Side-chain changes in an antibody Fv against a DUF4280 domain

An isoleucine in a loop lay at the centre of the site modelled on the target, a DUF4280 domain-containing protein from Bacteroidota. The binder was an antibody Fv, numbered here sequentially along each chain. All structures and outcomes reflect how a predictive model saw the interface, and none came from the laboratory.

Target sequence: MPKYLTEKTILRCSCSITPGALEVTSQMFYIINGLKVATASDNKPIVNIPCFGNCMQCSPLQPCIPIPLTWEKLSTHFDVNGSKCLTQNSYIRCARGGIISILFVAQETTEEDA

Starting Fv: VH: EVQLQQSGAELVKPGASVKISCKASGYTSTNDVMNWVKQSRGKSLEWIGYIYTKNGKTNYNQRFKGKATLTVDKSSSTAYIQLNSLTSEDSAVYYCARGNYDEGNILDYWGQGTSVTVSS VL: DIVMTQTTSSLSASLGDRVTISCRASQDIKGILNWYQQKPDGTVKLLLYYASRLQSGVPSRFSGSGSGTDYSLTISNLEPEDIATYYCQQNDTSLYTFGGGTKLEIK

Structure prediction before any mutation:
């Protein structure tokens, strides 16, 4: 069962070597272990989805400022403010050709999308 | 067992160059990142840069551009750092450290260190 | 550049003590913070990554916490083999920086 994502989830980009952390701005009321729950609306470059350093595997080879599209493989059971929650299985394609996915979840508890 | 074996200590004169090797064994990944770290006597660790072993692309700390050159020989699983135009400020222990690509380039295994002494 | 500060450069403690080593970043590093142990012989090992995740083979008496700019490493039940210098390190971006180190001594 995939766990719900929160702020501070560690993200990776398939074009980059270094990770980044997810920031949550879509809502502030739904909390797991003191961390705000992430939703599909947390998809803004630099605000929610960080730079991942240099693009070492994709063109062009320069600082990777993401152009995130739409989060995919969302929660099937839980909405917050009309947006589906993100889960451990969620990913977001970058218009520059990379895939941004979950490296480590921040909440290590039992909150899972059943 | 993952092991990073570095070449032996170097005693060199100012203005010379030195090339340090770091041979990796005990794993078969082509997606790893080799990092290099400097430690002057009694000082903290200072990151020099890394090389992505898959394609040879490098990323340097700006402070070491022109000083250090990172290369890799994939056939021998060996990474190298070349240090140019040595001065007494380059006297230090130099470490290689594996960045595990699948875990976000954390430095999970380190070589034993190579001492470089630049004497006048 | 993100500056990592370990205010305490040297720390003395007794066997069996609980020791906390602090690390502060000059800006929010979002929990992307690692801890390393350097033994007196120069051997360096990863202890913790992403603030609180324990590396395989590291004793559970080591733990980490923190967020934002403030992080700490805690060693409970101090053992003789814990004599070392401890470094924090951030890799939130493509420029990696280390703290100045905290040397732990047994008195």
């Amino acid at each position: 069962m995939p766990k719900y994502l929160t702020e501070k989830t560690i993200l990776r980009c398939s074009c980059s070597i270094t990770p980044g952390a997810l920031e949550v701005t879509s809502q502030m009321f739904y909390i797991i272990n003191g961390l705000k729950v992430a939703t599909a609306s947390d998809n803004k470059p630099i605000v929610n989805i960080p730079c991942f350093g240099n693009c070492m595997q994709c063109s062009p080879l320069q600082p990777c400022i993401p152009i995130p599209l739409t989060w995919e493989k969302l929660s099937t059971h839980f909405d917050v403010n009309g947006s589906k929650c993100l889960t451990q299985n969620s990913y977001i394609r970058c218009a520059r050709g990379g895939i941004i996915s979950i490296l480590f979840v921040a909440q290590e508890t039992t909150e899972e999308d059943a | 067992e993952v092991q990073l074996q570095q070449s032996g200590a170097e005693l060199v004169k100012p203005g010379a160059s030195v090339k340090i090797s770091c041979k990796a064994s005990g794993y078969t990944s082509t997606n790893d990142v080799m990092n290099w770290v400097k430690q002057s006597r009694g000082k903290s660790l200072e990151w020099i840069g890394y090389i992505y072993t898959k394609n040879g692309k490098t990323n340097y700390n700006q402070r070491f551009k022109g000083k250090a050159t990172l290369t890799v020989d994939k056939s021998s699983s060996t990474a190298y750092i070349q240090l140019n135009s040595l001065t007494s400020e380059d006297s230090a222990v130099y470490y290689c450290a594996r960045g595990n690509y699948d875990e976000g380039n954390i430095l999970d295994y380190w070589g034993q260190g190579t001492s470089v002494t630049v004497s006048s | 550049d993100i500056v990592m500060t370990q205010t305490t450069s040297s720390l003395s403690a007794s066997l069996g003590d609980r020791v906390t080593i602090s690390c502060r970043a000059s800006q929010d590093i979002k929990g992307i913070l690692n801890w390393y142990q350097q033994k007196p012989d120069g051997t360096v090992k990863l202890l913790l990554y992403y603030a609180s995740r324990l590396q395989s083979g590291v004793p559970s008496r080591f733990s980490g916490s923190g967020s934002g700019t403030d992080y700490s490493l805690t060693i409970s039940n101090l053992e003789p083999e814990d004599i070392a210098t401890y470094y924090c390190q951030q890799n939130d971006t493509s420029l990696y920086t280390f703290g100045g180190g905290t040397k732990l001594e047994i008195k």

At the outset, heavy Val33, Tyr50, Tyr52, Tyr101 and Asn105 surrounded that isoleucine, target Ile17, while the light chain covered target Pro19 and Phe104. Each round altered the best design so far, called the template, and was compared with it.

1. Leucine in place of heavy Tyr101 ranked far worse. This CDR-H3 tyrosine had lain against target Arg12, Ile17 and Gln57, hydrogen-bonding to the arginine and glutamine. The variant could not be placed reliably on the target. Leucine has neither a flat ring nor a hydroxyl, so it probably could not serve this partly polar surface.

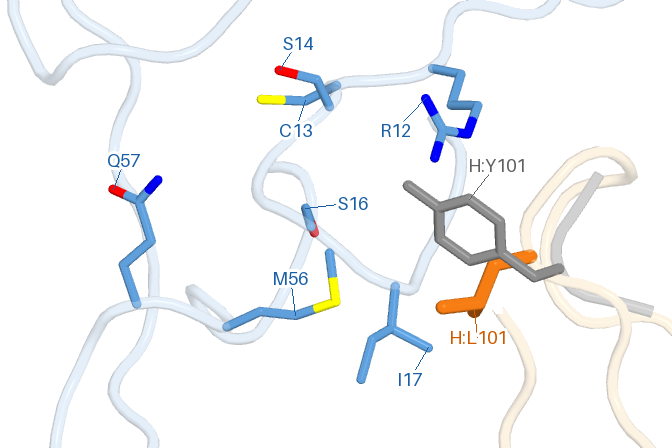
Leucine in place of heavy Tyr101 near target Arg12, Ile17 and Gln57, with the old side chain gray, the new one orange and the target's residues blue. Only one of the repeated predictions is pictured each time, with dashes for its possible hydrogen bonds; the text goes by what most predictions agree on, which may be fewer bonds.

2. Glutamate in place of heavy Asp102, with aspartate in place of light Tyr50, was strongly disfavored by the calculation. Asp102 had only grazed target Arg12 and Leu103, whereas the CDR-L2 tyrosine had rested on target Ile10, Pro19 and Phe104. No dependable arrangement emerged. A carboxylate would suit that nonpolar patch poorly, although the two changes could not be separated.

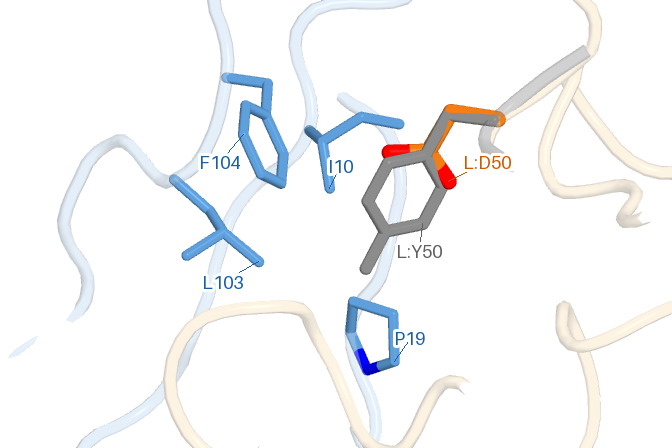
Aspartate in place of light Tyr50, overlaid on the earlier pose, with target Ile10, Pro19 and Phe104.

3. Histidine in place of heavy Tyr52, asparagine in place of heavy Gly104 and lysine in place of light Arg53 together had a large negative predicted effect. Tyr52 had contacted target Ile17 and Gln57, and Gly104 had skirted Ile17, Pro19 and Leu103. Arg53 had lain on target Phe104, hydrogen-bonded to the Val105 backbone and formed a salt bridge with Glu108. With the variant's position uncertain, crowding at the glycine and weaker contacts at the other sites were all possible causes.

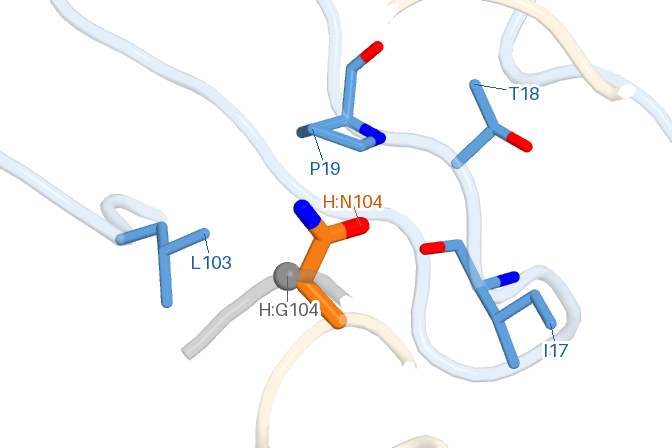
Asparagine in place of heavy Gly104, with target Ile17, Pro19 and Leu103.

4. Arginine in place of light Tyr50 and valine in place of light Asn91 were jointly predicted to impair binding severely. Asn91, in CDR-L3, had made only marginal contact with target Thr18 and Pro19, and the model found no convincing fit for the variant. As in round 2, a charge had replaced a ring facing nonpolar residues, though the valine may also have contributed.

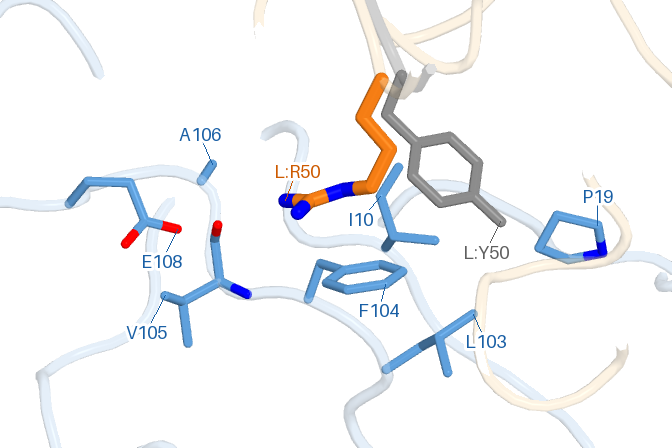
Arginine in place of light Tyr50, superimposed on the earlier pose, with target Ile10, Pro19 and Phe104.

5. Aspartate in place of light Ser94 ranked far better and became the template. The CDR-L3 serine had scarcely reached target Gly53 and Asn54. Aspartate lay against Gly53 and hydrogen-bonded to Thr18 and to both the side chain and backbone of Asn54. A short carboxylate seemed well matched to these clustered donors, enough to outweigh the contacts that heavy Tyr52 and Tyr101 lost with target Gln57.

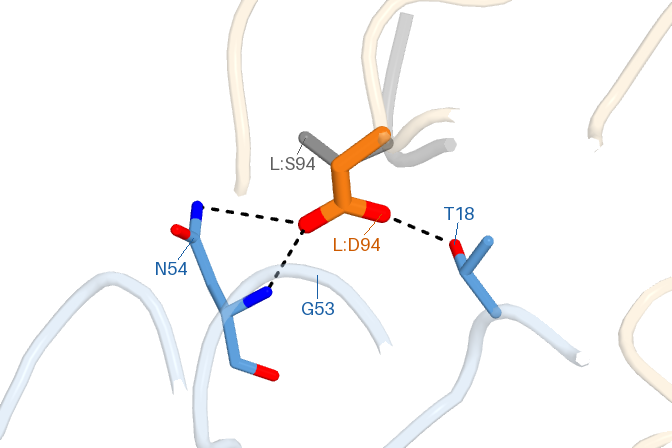
Aspartate in place of light Ser94, with target Thr18, Gly53 and Asn54.

6. Tryptophan in place of light Lys30, leucine in place of light Ile32 and arginine in place of light Tyr50 were together expected to hurt greatly. In CDR-L1, Lys30 had touched target Ala21, and Ile32 had covered Ile10, Pro19 and Gly20. The modelled complex became unreliable. Neighbouring contacts had been disturbed at once, including the tyrosine's, so none could be singled out.

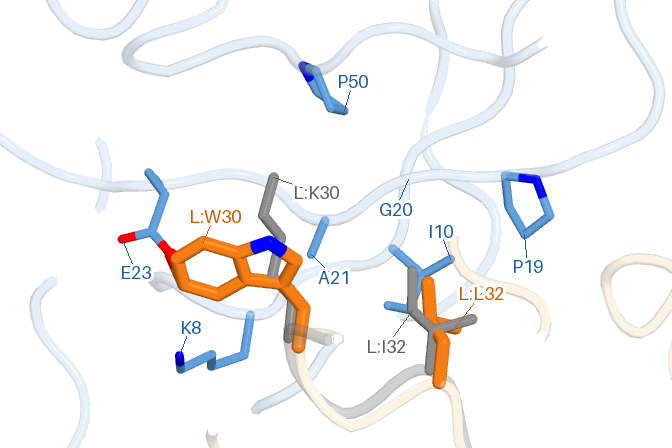
Tryptophan in place of light Lys30 and leucine in place of light Ile32, with target Ile10, Pro19, Gly20 and Ala21.

7. Arginine in place of light Asp94 ranked worse. It still touched and hydrogen-bonded to target Asn54, but lost the bonds to Thr18 and the Asn54 backbone, along with the Gly53 contact. Heavy Tyr101 gained contacts with target Cys15 and Gln57 without making up the difference. The site appeared to prefer a compact acceptor to a long, positively charged donor.

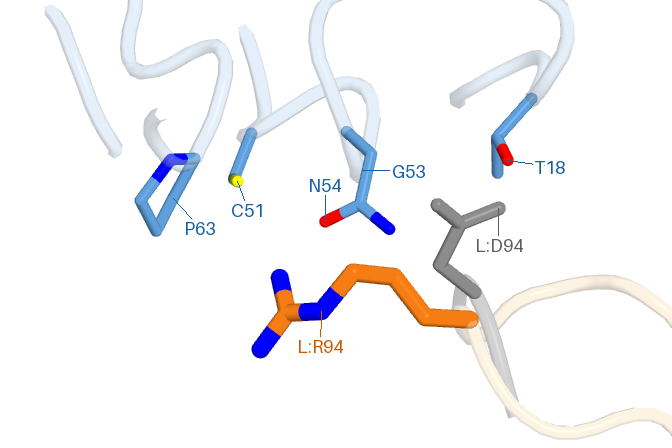
Arginine in place of light Asp94, with target Thr18, Gly53 and Asn54.

8. With proline in place of heavy Gly104, the predicted effect was strongly negative. The CDR-H3 proline pressed on target Arg12 and Ile17, but light Ile32 lost target Gly20 and light Tyr50 lost target Ile10. Added contact was thus no guarantee of improvement. Together with round 3, this suggested that the loop needed glycine's small size or backbone freedom.

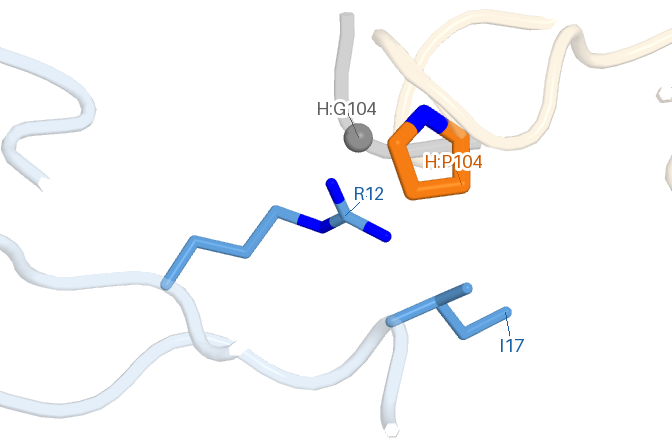
Proline in place of heavy Gly104, with the old binder laid onto the new pose, beside target Arg12 and Ile17.

9. The calculation heavily disfavored glutamine in place of light Asn91 combined with serine in place of light Asp94. No trustworthy pose was obtained. Restoring serine removed the carboxylate that had engaged target Thr18 and Asn54, which by round 5 could account for much of the decline. The effect of the longer amide near target Pro19 remained unknown.

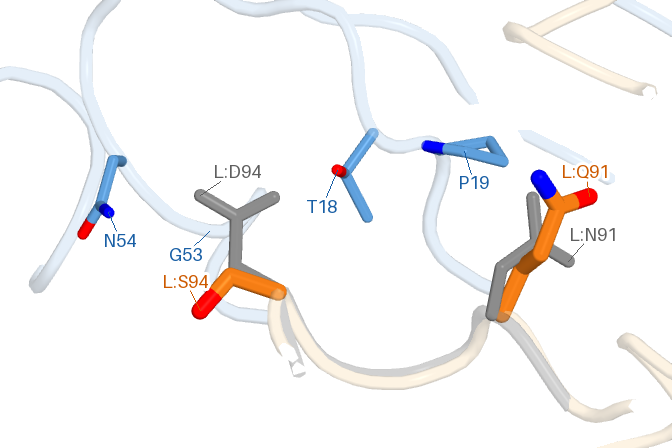
Serine in place of light Asp94 and glutamine in place of light Asn91, with target Thr18, Pro19, Gly53 and Asn54.

10. Histidine in place of light Ile32 was predicted to impair binding greatly. The isoleucine had fitted against target Ile10, Pro19 and Gly20, and this change alone left the Fv without a well-defined placement. A flat, polar ring was presumably a poor substitute for a branched hydrocarbon on that surface.

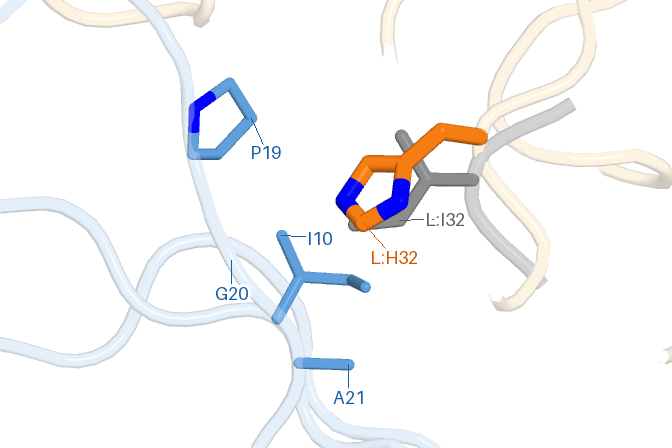
Histidine in place of light Ile32, with target Ile10, Pro19 and Gly20.

11. Tyrosine in place of heavy Thr58 left the ranking essentially unchanged and was not retained. The CDR-H2 threonine had made no lasting contact, and the tyrosine merely brushed target Leu61. At this margin of the interface, a larger side chain apparently had little to engage.

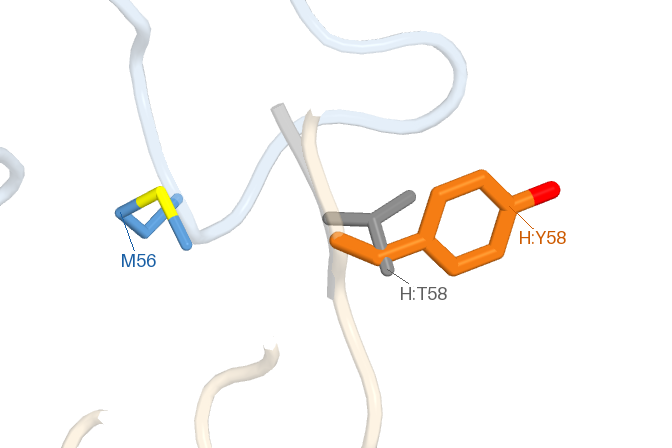
Tyrosine in place of heavy Thr58, with target Met56.

12. Tryptophan in place of heavy Tyr101, with proline in place of light Ile32, ranked far worse. The indole spread over target Cys15, Ser16, Ile17, Met56 and Gln57, but lacked the tyrosine's Arg12 contact and its hydrogen bond to the Ser14 backbone. Proline kept target Pro19 while losing Ile10 and Gly20. Either loss might have been responsible, and a new backbone hydrogen bond between light Lys30 and target Ala21 did not compensate.

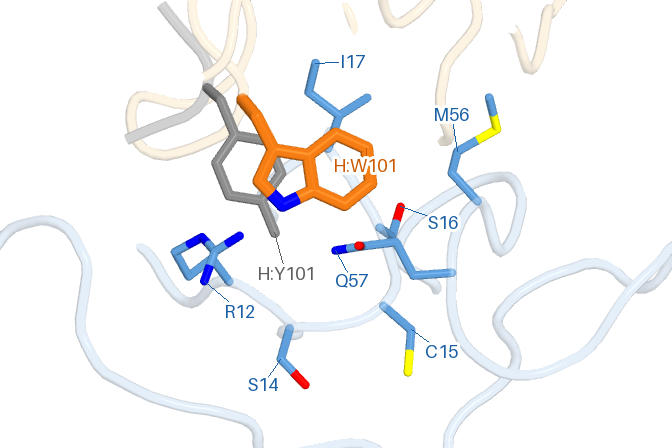
Tryptophan in place of heavy Tyr101, with target Ser14, Ser16, Ile17 and Met56.

13. Lysine in place of heavy Asn55 and lysine in place of heavy Asp108 were together favored by the calculation, and both entered the template. Asn55, in CDR-H2, had by then only grazed target Met56, and neither Asp108 in CDR-H3 nor the new lysines touched the target consistently. Heavy Tyr101 gained a hydrogen bond to the target's Cys15 backbone. The benefit may have been indirect, since the lysines' own contacts did not explain it.

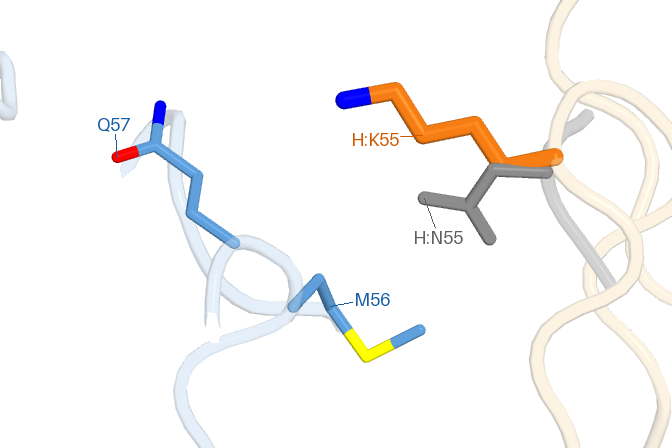
Lysine in place of heavy Asn55, with target Met56 and Gln57.

14. Phenylalanine in place of heavy Tyr101, with asparagine in place of light Arg53, was expected to hurt. The ring stayed against target Ser14, Ser16, Ile17 and Met56, but without a hydroxyl its hydrogen bonds to the backbone from Ser14 to Ser16 disappeared. The short asparagine hardly reached target Phe104, on which arginine had rested. Both losses were plausible causes.

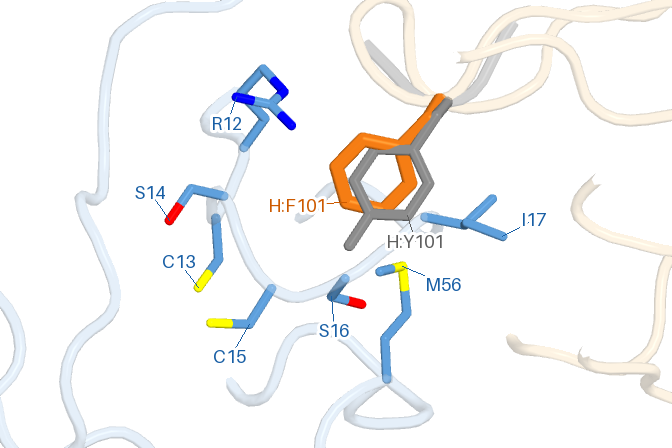
Phenylalanine in place of heavy Tyr101, with target Ser14, Cys15, Ser16 and Ile17.

15. Histidine in place of heavy Asn100, alanine in place of light Asp92 and serine in place of light Thr93 had a positive predicted effect, and all were carried forward. Heavy position 100 made no stable contact before or after, and the CDR-L3 pair remained in faint contact with target Thr18. Light Lys30, however, gained a salt bridge with target Glu23. Removing the negative charge of Asp92 may have freed that lysine, but no change was tested alone.

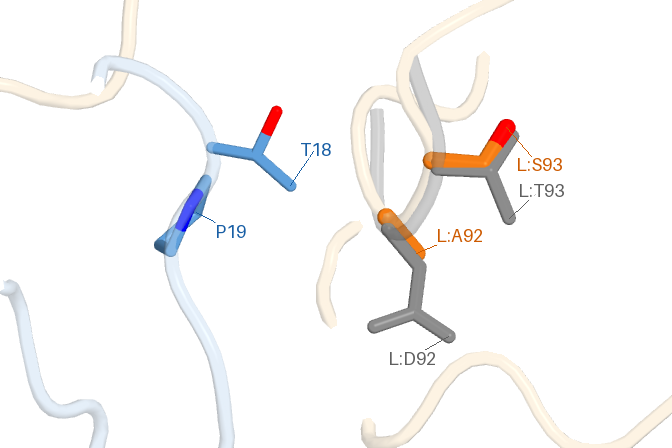
Alanine in place of light Asp92 and serine in place of light Thr93, with target Thr18 and Pro19.

16. Asparagine in place of heavy Tyr52 and glutamine in place of light Arg53 ranked worse. The asparagine lost the tyrosine's contact with target Met56. Glutamine still lay on target Phe104 but gave up the Val105 backbone bond and the Glu108 salt bridge, while light Tyr49 and Tyr50 lost target Phe104 and Pro19 respectively. The shorter, neutral amides probably lacked the necessary reach or charge, though their shares were unresolved.

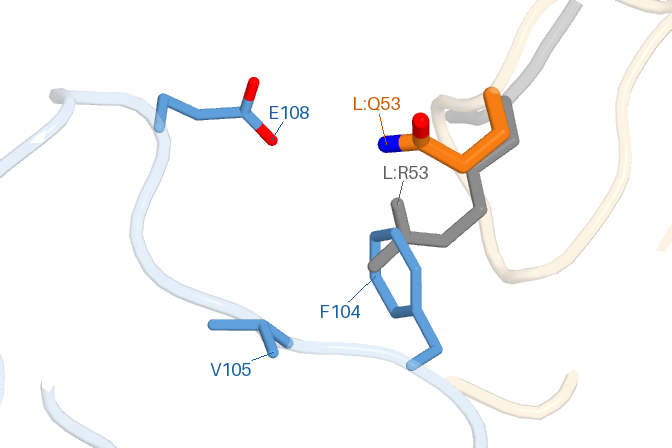
Glutamine in place of light Arg53, with target Phe104, Val105 and Glu108.

The best design was the template from round 15, which ranked far better than the start and had a confidently predicted interface. It carried heavy Lys55, His100 and Lys108, and light Ala92, Ser93 and Asp94.

Final Fv: VH: EVQLQQSGAELVKPGASVKISCKASGYTSTNDVMNWVKQSRGKSLEWIGYIYTKKGKTNYNQRFKGKATLTVDKSSSTAYIQLNSLTSEDSAVYYCARGHYDEGNILKYWGQGTSVTVSS VL: DIVMTQTTSSLSASLGDRVTISCRASQDIKGILNWYQQKPDGTVKLLLYYASRLQSGVPSRFSGSGSGTDYSLTISNLEPEDIATYYCQQNASDLYTFGGGTKLEIK

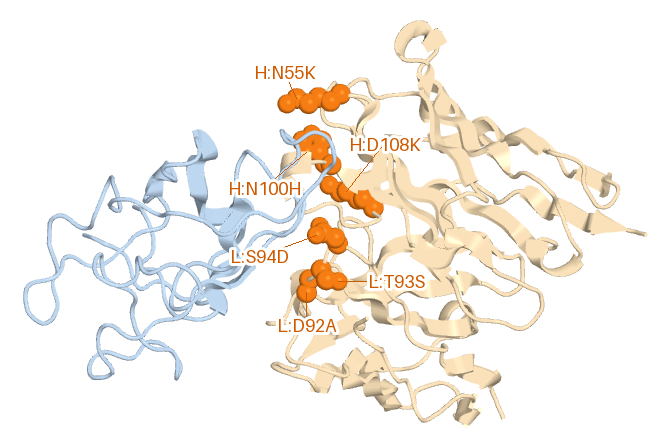
The final complex, with the target pale blue, the binder pale orange and side chains differing from the start as orange spheres.

Overall, the predictions favored enclosing target Ile17 with heavy Val33, Tyr50, Tyr101 and Asn105. Tyrosine suited heavy position 101, offering a ring for packing and a hydroxyl for the target backbone at Ser14 and Ser16. Heavy Tyr52 and Lys57 met target Met56, and heavy Asp102 paired with target Arg12. The nonpolar surface around target Pro19 and Phe104 favored a branched aliphatic residue at light 32 and aromatic rings at light 49 and 50. At its edges, light Lys30 and Arg53 supplied positive charges for target Glu23 and Glu108. The clearest single gain was a short acid at light 94, facing target Thr18 and Asn54.

The calculations disfavored leucine at heavy 101, proline at heavy 104, histidine at light 32 and arginine at light 94. They also disfavored charge at light 50 and replacement of heavy Tyr52 or light Arg53, although those changes were only seen in combination with others.